Nanobody mutations against an unannotated Actinomycetes protein

The target is an unannotated protein from Actinomycetes: MTWPRVDGMRSLELGSPGEMRARLNGLVIEGRKRATAGLVEEYEQEGEAFEHVGERLVLLHDDGTPAGTVEVTSVELTTFGEVPWEFAQSEGEGHRDLEHWREGHRRFWASEGREVHDDTSLLMIGIRYVG

The starting binder is a nanobody, numbered sequentially along its chain: EVQLVESGGGLVQAGGSLRLSCAASGFTFRDVQMTWYRQAPGKEREWVAAITRGGSLLYADSVKGRFTISRDNSKNTVYLQMNSLKPEDTAVYYCNVYTLGSDGRAAEYWGQGTQVTVSS

The two are predicted to dock like this:
């Protein structure tokens, strides 16, 4: 199963639908959120290749309409336990420290039925709003 | 200038082994992520194995237990040992790095690739 495409661009659906997604989309549009992370297992289960540097992605609202376009600025594999504080800061979500980031993301992925451990593979993706 | 040169590909029977090498130059090799990708005819390029900046070794599900990635910093070389090869491993194999180029800007760099063909 592949993720939706809009005008030939792969979609980017941030966070949970509703208020969280609207807030995260807003942070991207404002230039404050400059990164996001995905679980490698999700890419593999969906049959999706990783994003690549220079790829354009369409940011989506809950109803599937475009909220704007981002460009991928970096792609890096890591483990949950290796995520550096500088990446957590680049996500622009206001976490106080790395443990706050970890607790929030552990909870988020658990809400989607996915358990994460320190050795869980992640894809760290840099993004930049382009309009 | 950043350069990546893959070698070690060839024709091998199913069940066989190959060792790929990726010689790197033009950037500080230590402490960067190095990744092997592959692309079979008619398919999108897919990741195979990586060494993270923290030194963790990651593998795609399709190759776990059969492939081993390693690095020799003294030779600026990353390797992919491929054992128990299957026909579905047939692809062009590429190494990849994201690092600063000579112009001081970060970019993604690829080698030219090396062909691996596994016959049944």
């Amino acid at each position: 199963m592949t993720w939706p495409r809009v005008d030939g661009m792969r979609s980017l659906e941030l966070g949970s639908p509703g208020e969280m997604r609207a807030r995260l989309n807003g942070l991207v549009i404002e230039g404050r959120k400059r990164a996001t992370a995905g679980l490698v297992e999700e890419y593999e289960q969906e049959g999706e290749a990783f994003e690549h540097v220079g790829e354009r992605l369409v940011l989506l609202h809950d109803d599937g309409t475009p909220a704007g376009t981002v460009e991928v600025t970096s792609v890096e594999l890591t483990t949950f336990g290796e995520v550096p504080w500088e990446f957590a800061q680049s996500e622009g979500e206001g976490h106080r420290d790395l443990e706050h980031w970890r607790e929030g993301h552990r909870r988020f992925w658990a809400s989607e039925g996915r358990e994460v451990h320190d050795d869980t593979s992640l894809l760290m993706i840099g993004i930049r709003y382009v309009g | 200038e950043v350069q990546l040169v893959e070698s070690g590909g060839g024709l091998v029977q199913a069940g066989g082994s190959l060792r790929l090498s990726c010689a790197a130059s033009g950037f500080t090799f230590r402490d960067v992520q190095m990744t092997w990708y592959r692309q079979a005819p008619g398919k999108e390029r897919e990741w195979v194995a990586a060494i993270t900046r923290g030194g963790s070794l990651l593998y795609a599900d399709s190759v776990k237990g059969r492939f081993t990635i390693s690095r020799d910093n003294s030779k600026n070389t990353v390797y992919l040992q491929m054992n128990s090869l299957k026909p579905e491993d047939t692809a062009v194999y590429y190494c990849n790095v994201y690092t600063l180029g000579s112009d001081g800007r970060a970019a993604e760099y690829w080698g030219q690739g090396t062909q691996v063909t596994v016959s049944s």

All structures and changes in binding described here are computed, not measured.

In the binder's CDR2, R53 forms a salt bridge with target E76, and S56 hydrogen-bonds to target E82. What is the expected outcome of R53→F with S56→P? Probably much weaker binding. No reliable pose emerges, plausibly because neither new side chain can donate a hydrogen bond to these glutamates. The starting design remains the template, the best design so far, on which each round builds.

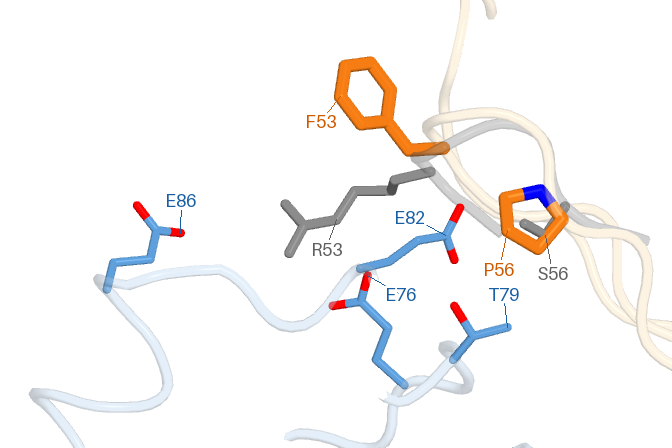
R53→F and S56→P are overlaid on the earlier pose near target E76 and E82, with old side chains gray, new ones orange and target residues blue. Here and below, any dashes link polar atoms that lie close in one sampled model; some don't hold up in repeat predictions, and the text doesn't count them.

Also in CDR2, A50 grazes target L77, while G54 and G55 brush target E82. Is predicted binding preserved with A50→L, G54→L and G55→L? No, it is greatly reduced, and the binder finds no convincing placement. The leucines may crowd the interface or strain a turn that needs glycine.

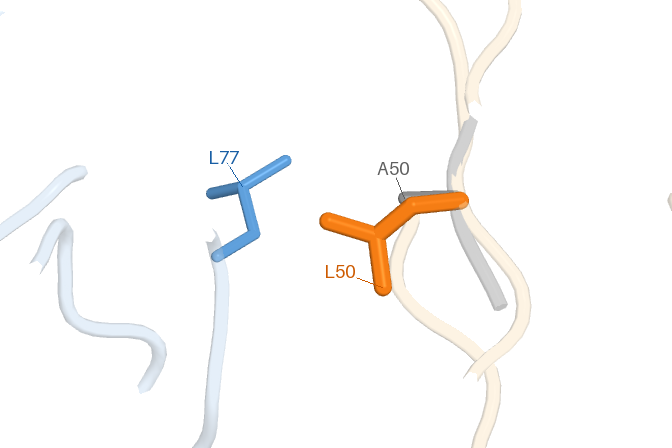
A50→L is overlaid on the earlier pose beside target L77.

T99 in CDR3 has no lasting contact with the target. Would T99→S help or hurt in the model? Help, and this variant becomes the template. Serine makes no lasting contact either, but neighboring Y98 now rests on target E76 and gives up its hydrogen bond to the target T73 backbone. Binder Y98 and E108 both leave target V53. These contacts do not readily explain the gain.

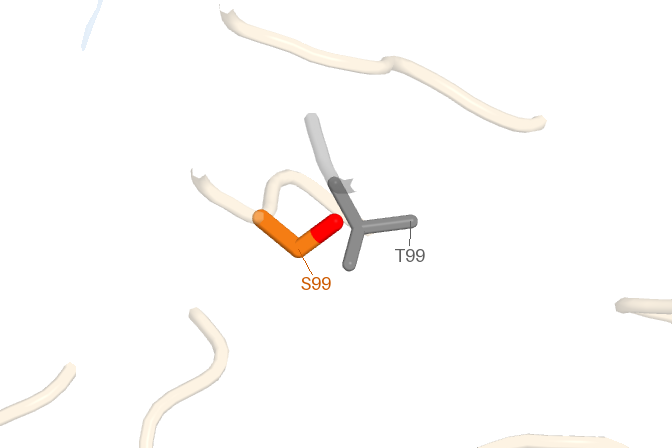
T99→S is shown with no target residue close enough to draw.

Q33 in CDR1 lies against target E76 and L77 and hydrogen-bonds to the L77 backbone. In CDR2, T52 meets target T78 and hydrogen-bonds to E82, while L58 covers target L77, T78 and S121. Is the Q33→Y, T52→I, L58→V variant a stronger predicted binder than the template? No, far weaker, with no dependable pose. Isoleucine lacks the hydroxyl that serves E82, but any of the mutations could contribute.

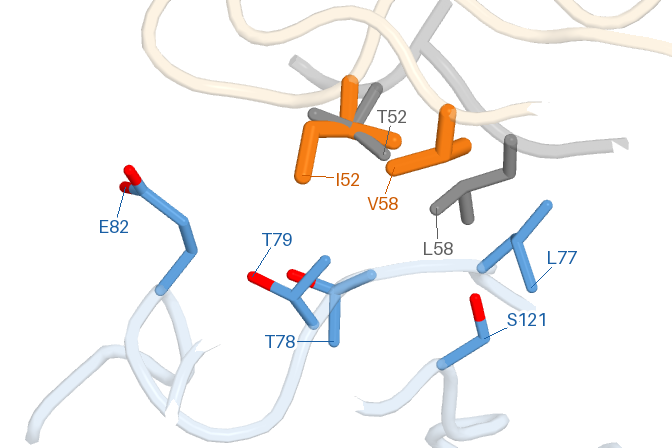
T52→I and L58→V are shown near target L77, T78, E82 and S121.

Binder Q33 bonds to the target L77 backbone, G54 skims target E82, and Y98 lies on target S74 and E76. What outcome is expected from Q33→F, G54→R and Y98→L? Probably greatly diminished binding. F33 keeps the packing but cannot make the hydrogen bond, one possible cost. R54 touches E82 without forming a salt bridge, and L98 retains only E76.

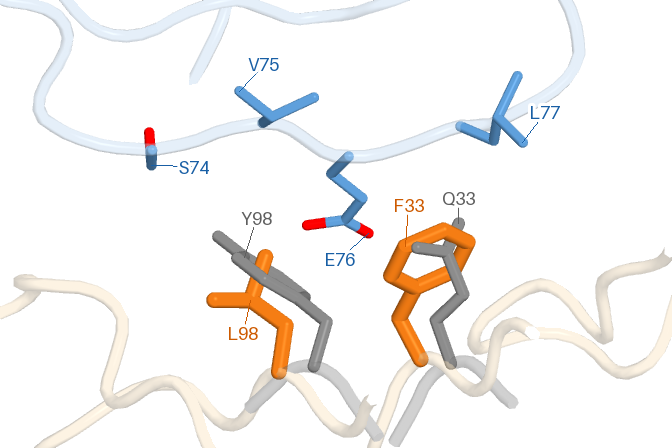
Q33→F and Y98→L are shown along target S74, V75, E76 and L77.

T35 in CDR1 grazes target L77. In CDR3, Y98 rests on target S74 and E76, and A106 brushes target T73 and S74. Is modelled binding preserved with T35→V, Y98→P and A106→G? Preserved and improved, so all three enter the template. The new residues make only light contact: V35 with target L77, P98 with V75, and G106 with V53 and T73. Binder E108 regains target V53. Less bulk may let CDR3 settle better, though no single mutation can be credited.

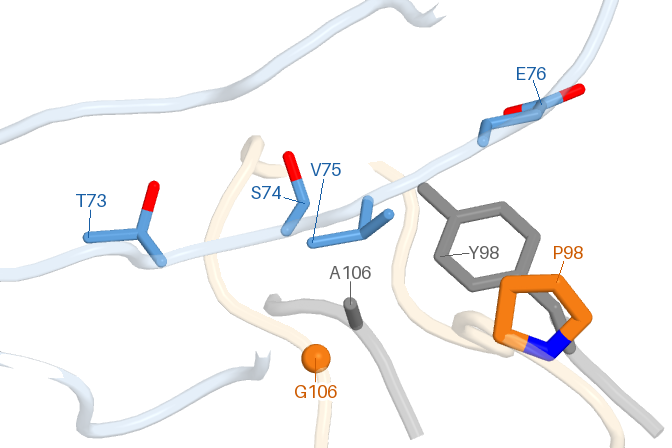
Y98→P and A106→G are shown beside target T73 through E76.

Binder A50 and P98 lightly touch target L77 and V75, respectively. Would A50→P with P98→F help or hurt the predicted interaction? Hurt, badly. F98 presses against target V75 and E76, but P50 has no steady contact and the pose shifts. Binder L58 leaves target L77, T52 leaves T78, and framework D61 loses a backbone hydrogen bond to target E44. The ring may displace the binder, or proline may distort the base of CDR2.

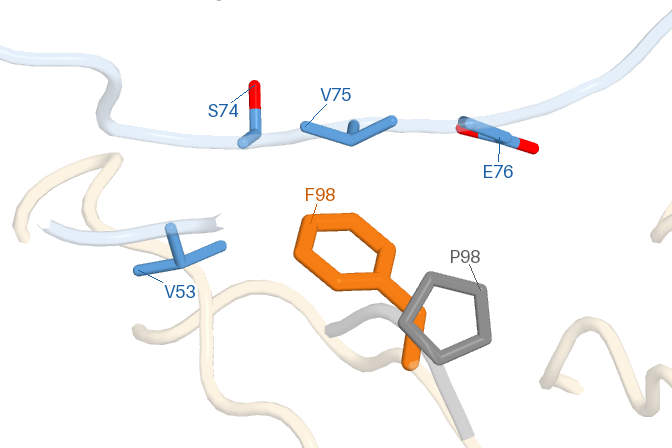
P98→F is shown near target V53, S74, V75 and E76.

Binder Q33 holds target L77 by packing and a backbone hydrogen bond, G54 skims target E82, and G104 in CDR3 skims target T73 and S74. Do Q33→L, G54→A and G104→N make a stronger binder in the model? No, a much weaker one, in a different pose. L33 spreads across target V75, E76 and L77, while A54 and N104 make no lasting contact. Oily packing may be a poor substitute for glutamine's bond, although the lost glycines could also matter.

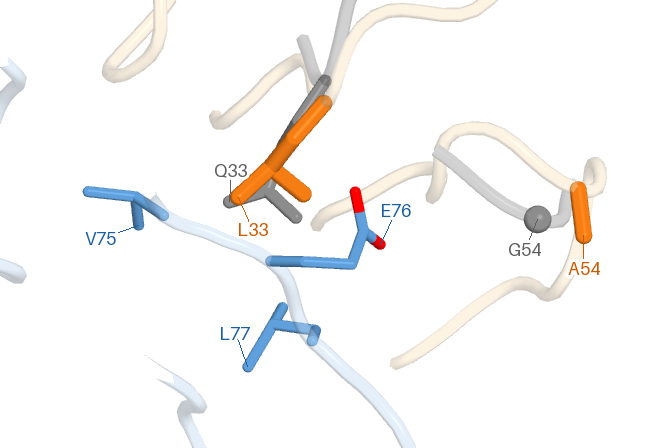
Q33→L and G54→A are shown near target V75, E76 and L77, with the old binder laid onto the new pose.

L57 in CDR2 has no steady target contact. In CDR3, G106 brushes target V53 and T73, and E108 leans on V53. What is the expected outcome of L57→P, G106→A and E108→P? Probably far weaker binding. P108 keeps V53, but P57 and A106 hold nothing, and binder T52 and R53 lose their packing against target T78 and E76. The prolines may bend the backbone out of register.

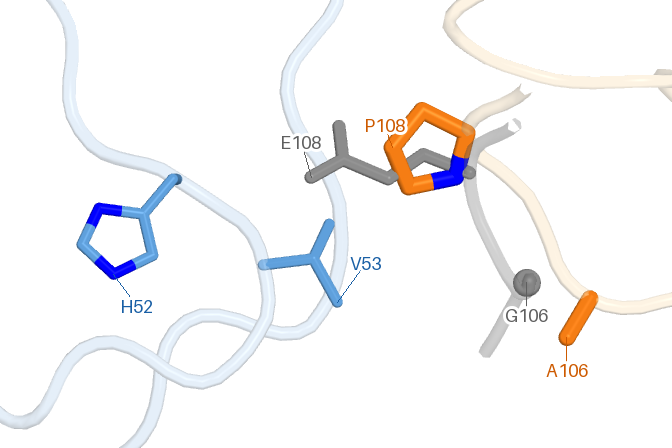
E108→P and G106→A are shown near target H52 and V53.

Binder G106 only skims target V53 and T73. Is predicted binding preserved with G106→A alone? Yes, essentially preserved, and the template keeps glycine. Alanine makes the same light contacts. The methyl group seems harmless by itself, which points to one or both prolines in the previous round.

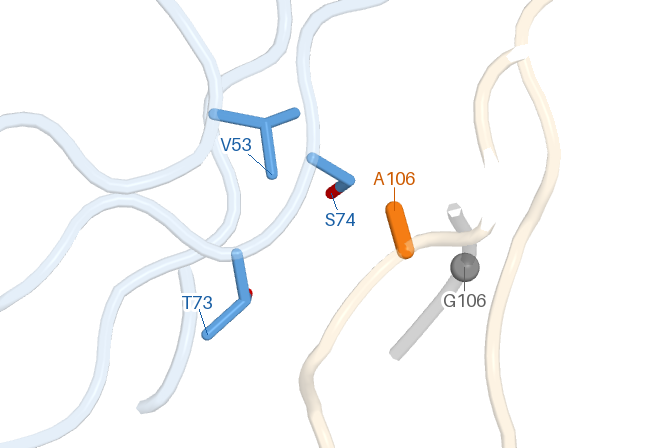
G106→A is shown beside target V53, T73 and S74.

Binder V35 just reaches target L77, while T52 rests on target T78 and hydrogen-bonds to E82. Would V35→F with T52→S help or hurt in the model? Help, and both join the template. F35 lies against target V75 and L77, and S52 keeps the E82 bond while releasing T78. Binder P98 now sits firmly on V75, and S99 meets target S74 and bonds to the V75 backbone, although E108 leaves target V53. The ring plausibly fills a hydrophobic gap, but the two effects are not separated.

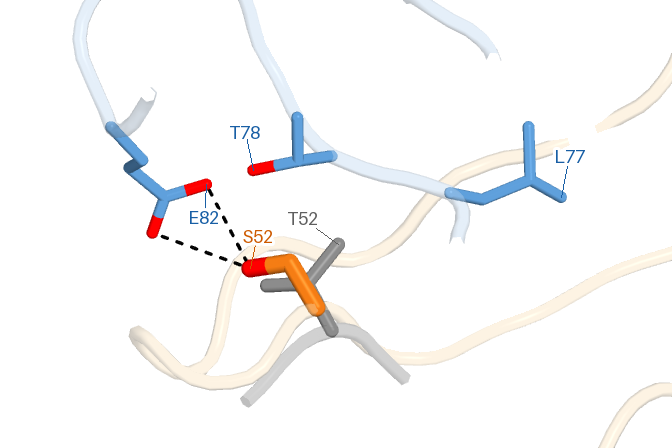
T52→S is shown near target L77, T78 and E82.

Binder S52 hydrogen-bonds to E82, which sits in a target helix. Is the S52→R variant a stronger predicted binder than the template? No, far weaker. Arginine forms a salt bridge with E82 and hydrogen bonds to target T78 and the L77 backbone, yet binder A50 loses its packing on L77. The site may be too tight for a long side chain, however suitable its charge.

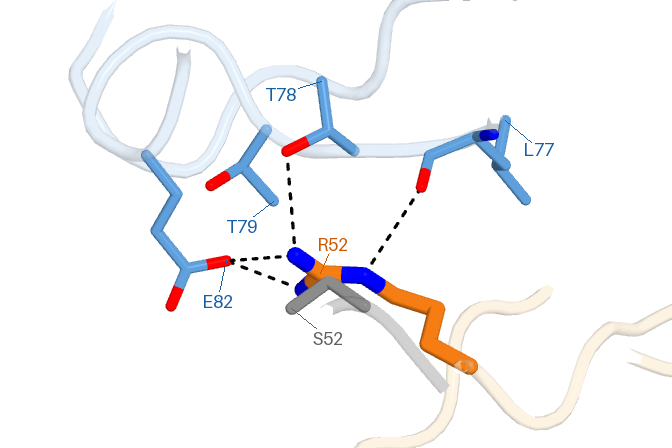
S52→R is shown with target L77, T78, T79 and E82.

Binder S56 also hydrogen-bonds to target E82. What outcome is expected from S56→R? Probably sharply diminished binding. Arginine reaches target T79 and forms a salt bridge with E82, but binder S52 loses its own bond there. Binder R53 stops packing against target E76, and F35 trades target V75 for F50. The new ion pair seems to disrupt a better arrangement.

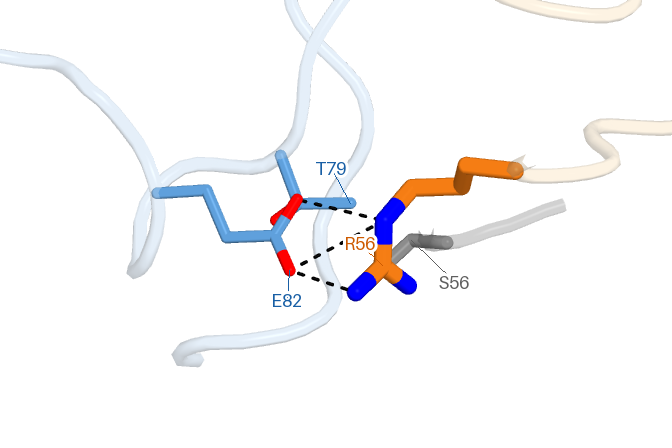
S56→R is shown beside target T79 and E82.

Binder S99 touches target S74 and bonds to the V75 backbone, while G104 grazes target T73. Is modelled binding preserved with S99→Y and G104→E? No, it falls steeply. Y99 lies on target V53 and S74 without the backbone bond, and E104 still only grazes T73. Binder F35 and P98 both lose V75, suggesting that added bulk lifts the binder from the target strand.

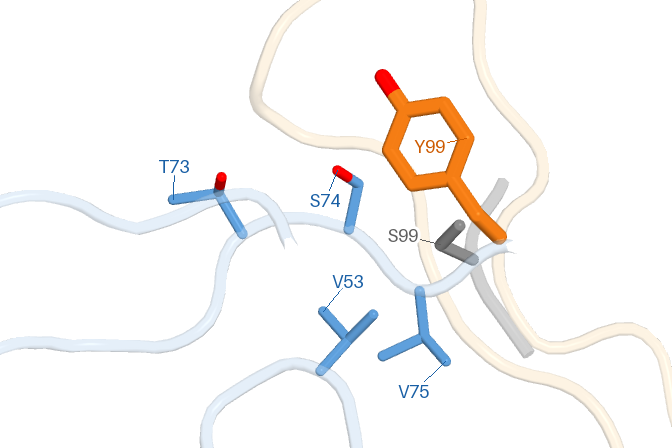
S99→Y is shown near target V53, T73, S74 and V75.

Binder A50 sits against target L77, S56 bonds to target E82, and S99 bonds to the target V75 backbone. Would A50→H, S56→R and S99→V help or hurt predicted binding? Hurt, considerably. H50 keeps L77, and R56 engages target T78 and E82, again displacing the S52 bond. V99 touches target S74 but has no hydroxyl for V75, and binder Q33 moves its backbone bond from L77 to V75. Since S56→R is damaging alone, it may explain much of the loss.

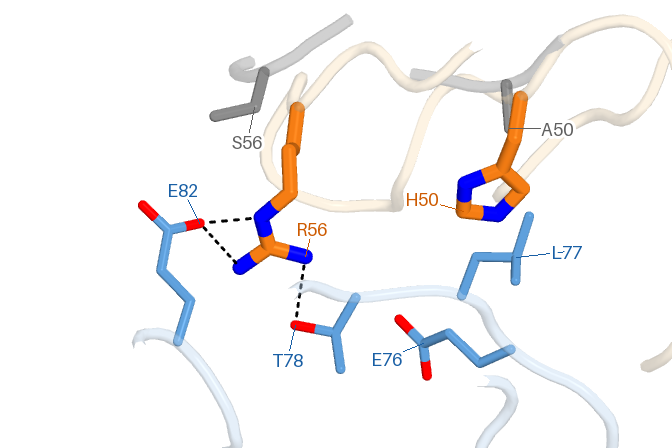
S56→R and A50→H are shown near target E76, L77, T78 and E82, with the old binder laid onto the new pose.

Binder R53 pairs with target E76, S56 bonds to target E82, and P98 rests on target V75. Do R53→Y, S56→H and P98→W give a stronger predicted binder than the template? No, a far weaker one, with no credible pose. Losing the salt bridge and crowding two compact sites are both plausible causes.

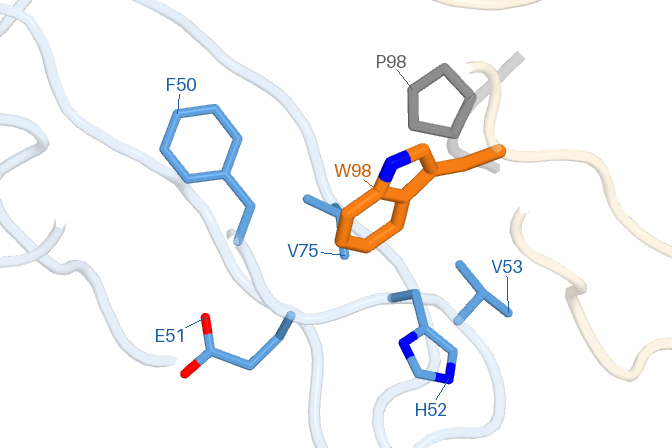
P98→W is shown near target F50, H52, V53 and V75.

The best design overall carries T35→F, T52→S, Y98→P, T99→S and A106→G. It has a confidently modelled interface and is predicted to bind far better than the start: EVQLVESGGGLVQAGGSLRLSCAASGFTFRDVQMFWYRQAPGKEREWVAAISRGGSLLYADSVKGRFTISRDNSKNTVYLQMNSLKPEDTAVYYCNVPSLGSDGRGAEYWGQGTQVTVSS

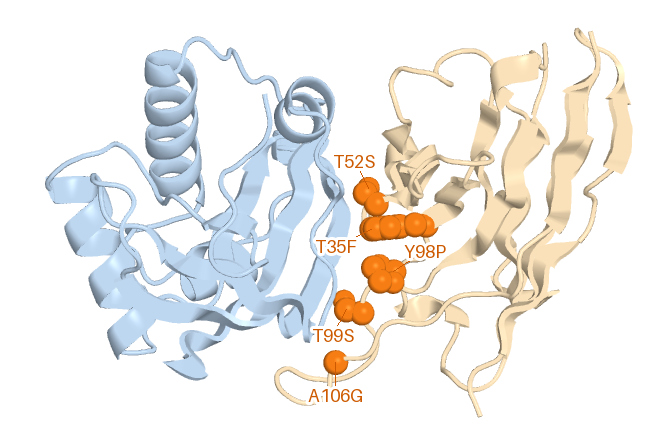
The final complex is shown with the target pale blue, the binder pale orange and the changed side chains as orange spheres.

The predictions favor a binder that fits closely along the target strand from S74 to T78. Target V75 and L77 suit nonpolar partners: binder F35 covers both, P98 meets V75, and A50, L58 and framework W47 surround L77, with W47 also reaching target F50. The strand's backbone takes hydrogen bonds from binder Q33 and S99. Target E76 pairs with the positive charge of binder R53, whereas target E82 is best served here by the small hydroxyl side chains of S52 and S56. Binder D61 keeps a backbone hydrogen bond to target E44 despite their like charges.

The predictions argue most directly against arginine at binder positions 52 and 56, even though it forms salt bridges. Less certainly, because these mutations come in groups, they disfavor replacing Q33 or R53, enlarging positions 50, 98 or 99, replacing the CDR2 glycines, and adding prolines to CDR2. A new contact appears worthwhile only when it leaves the surrounding fit intact.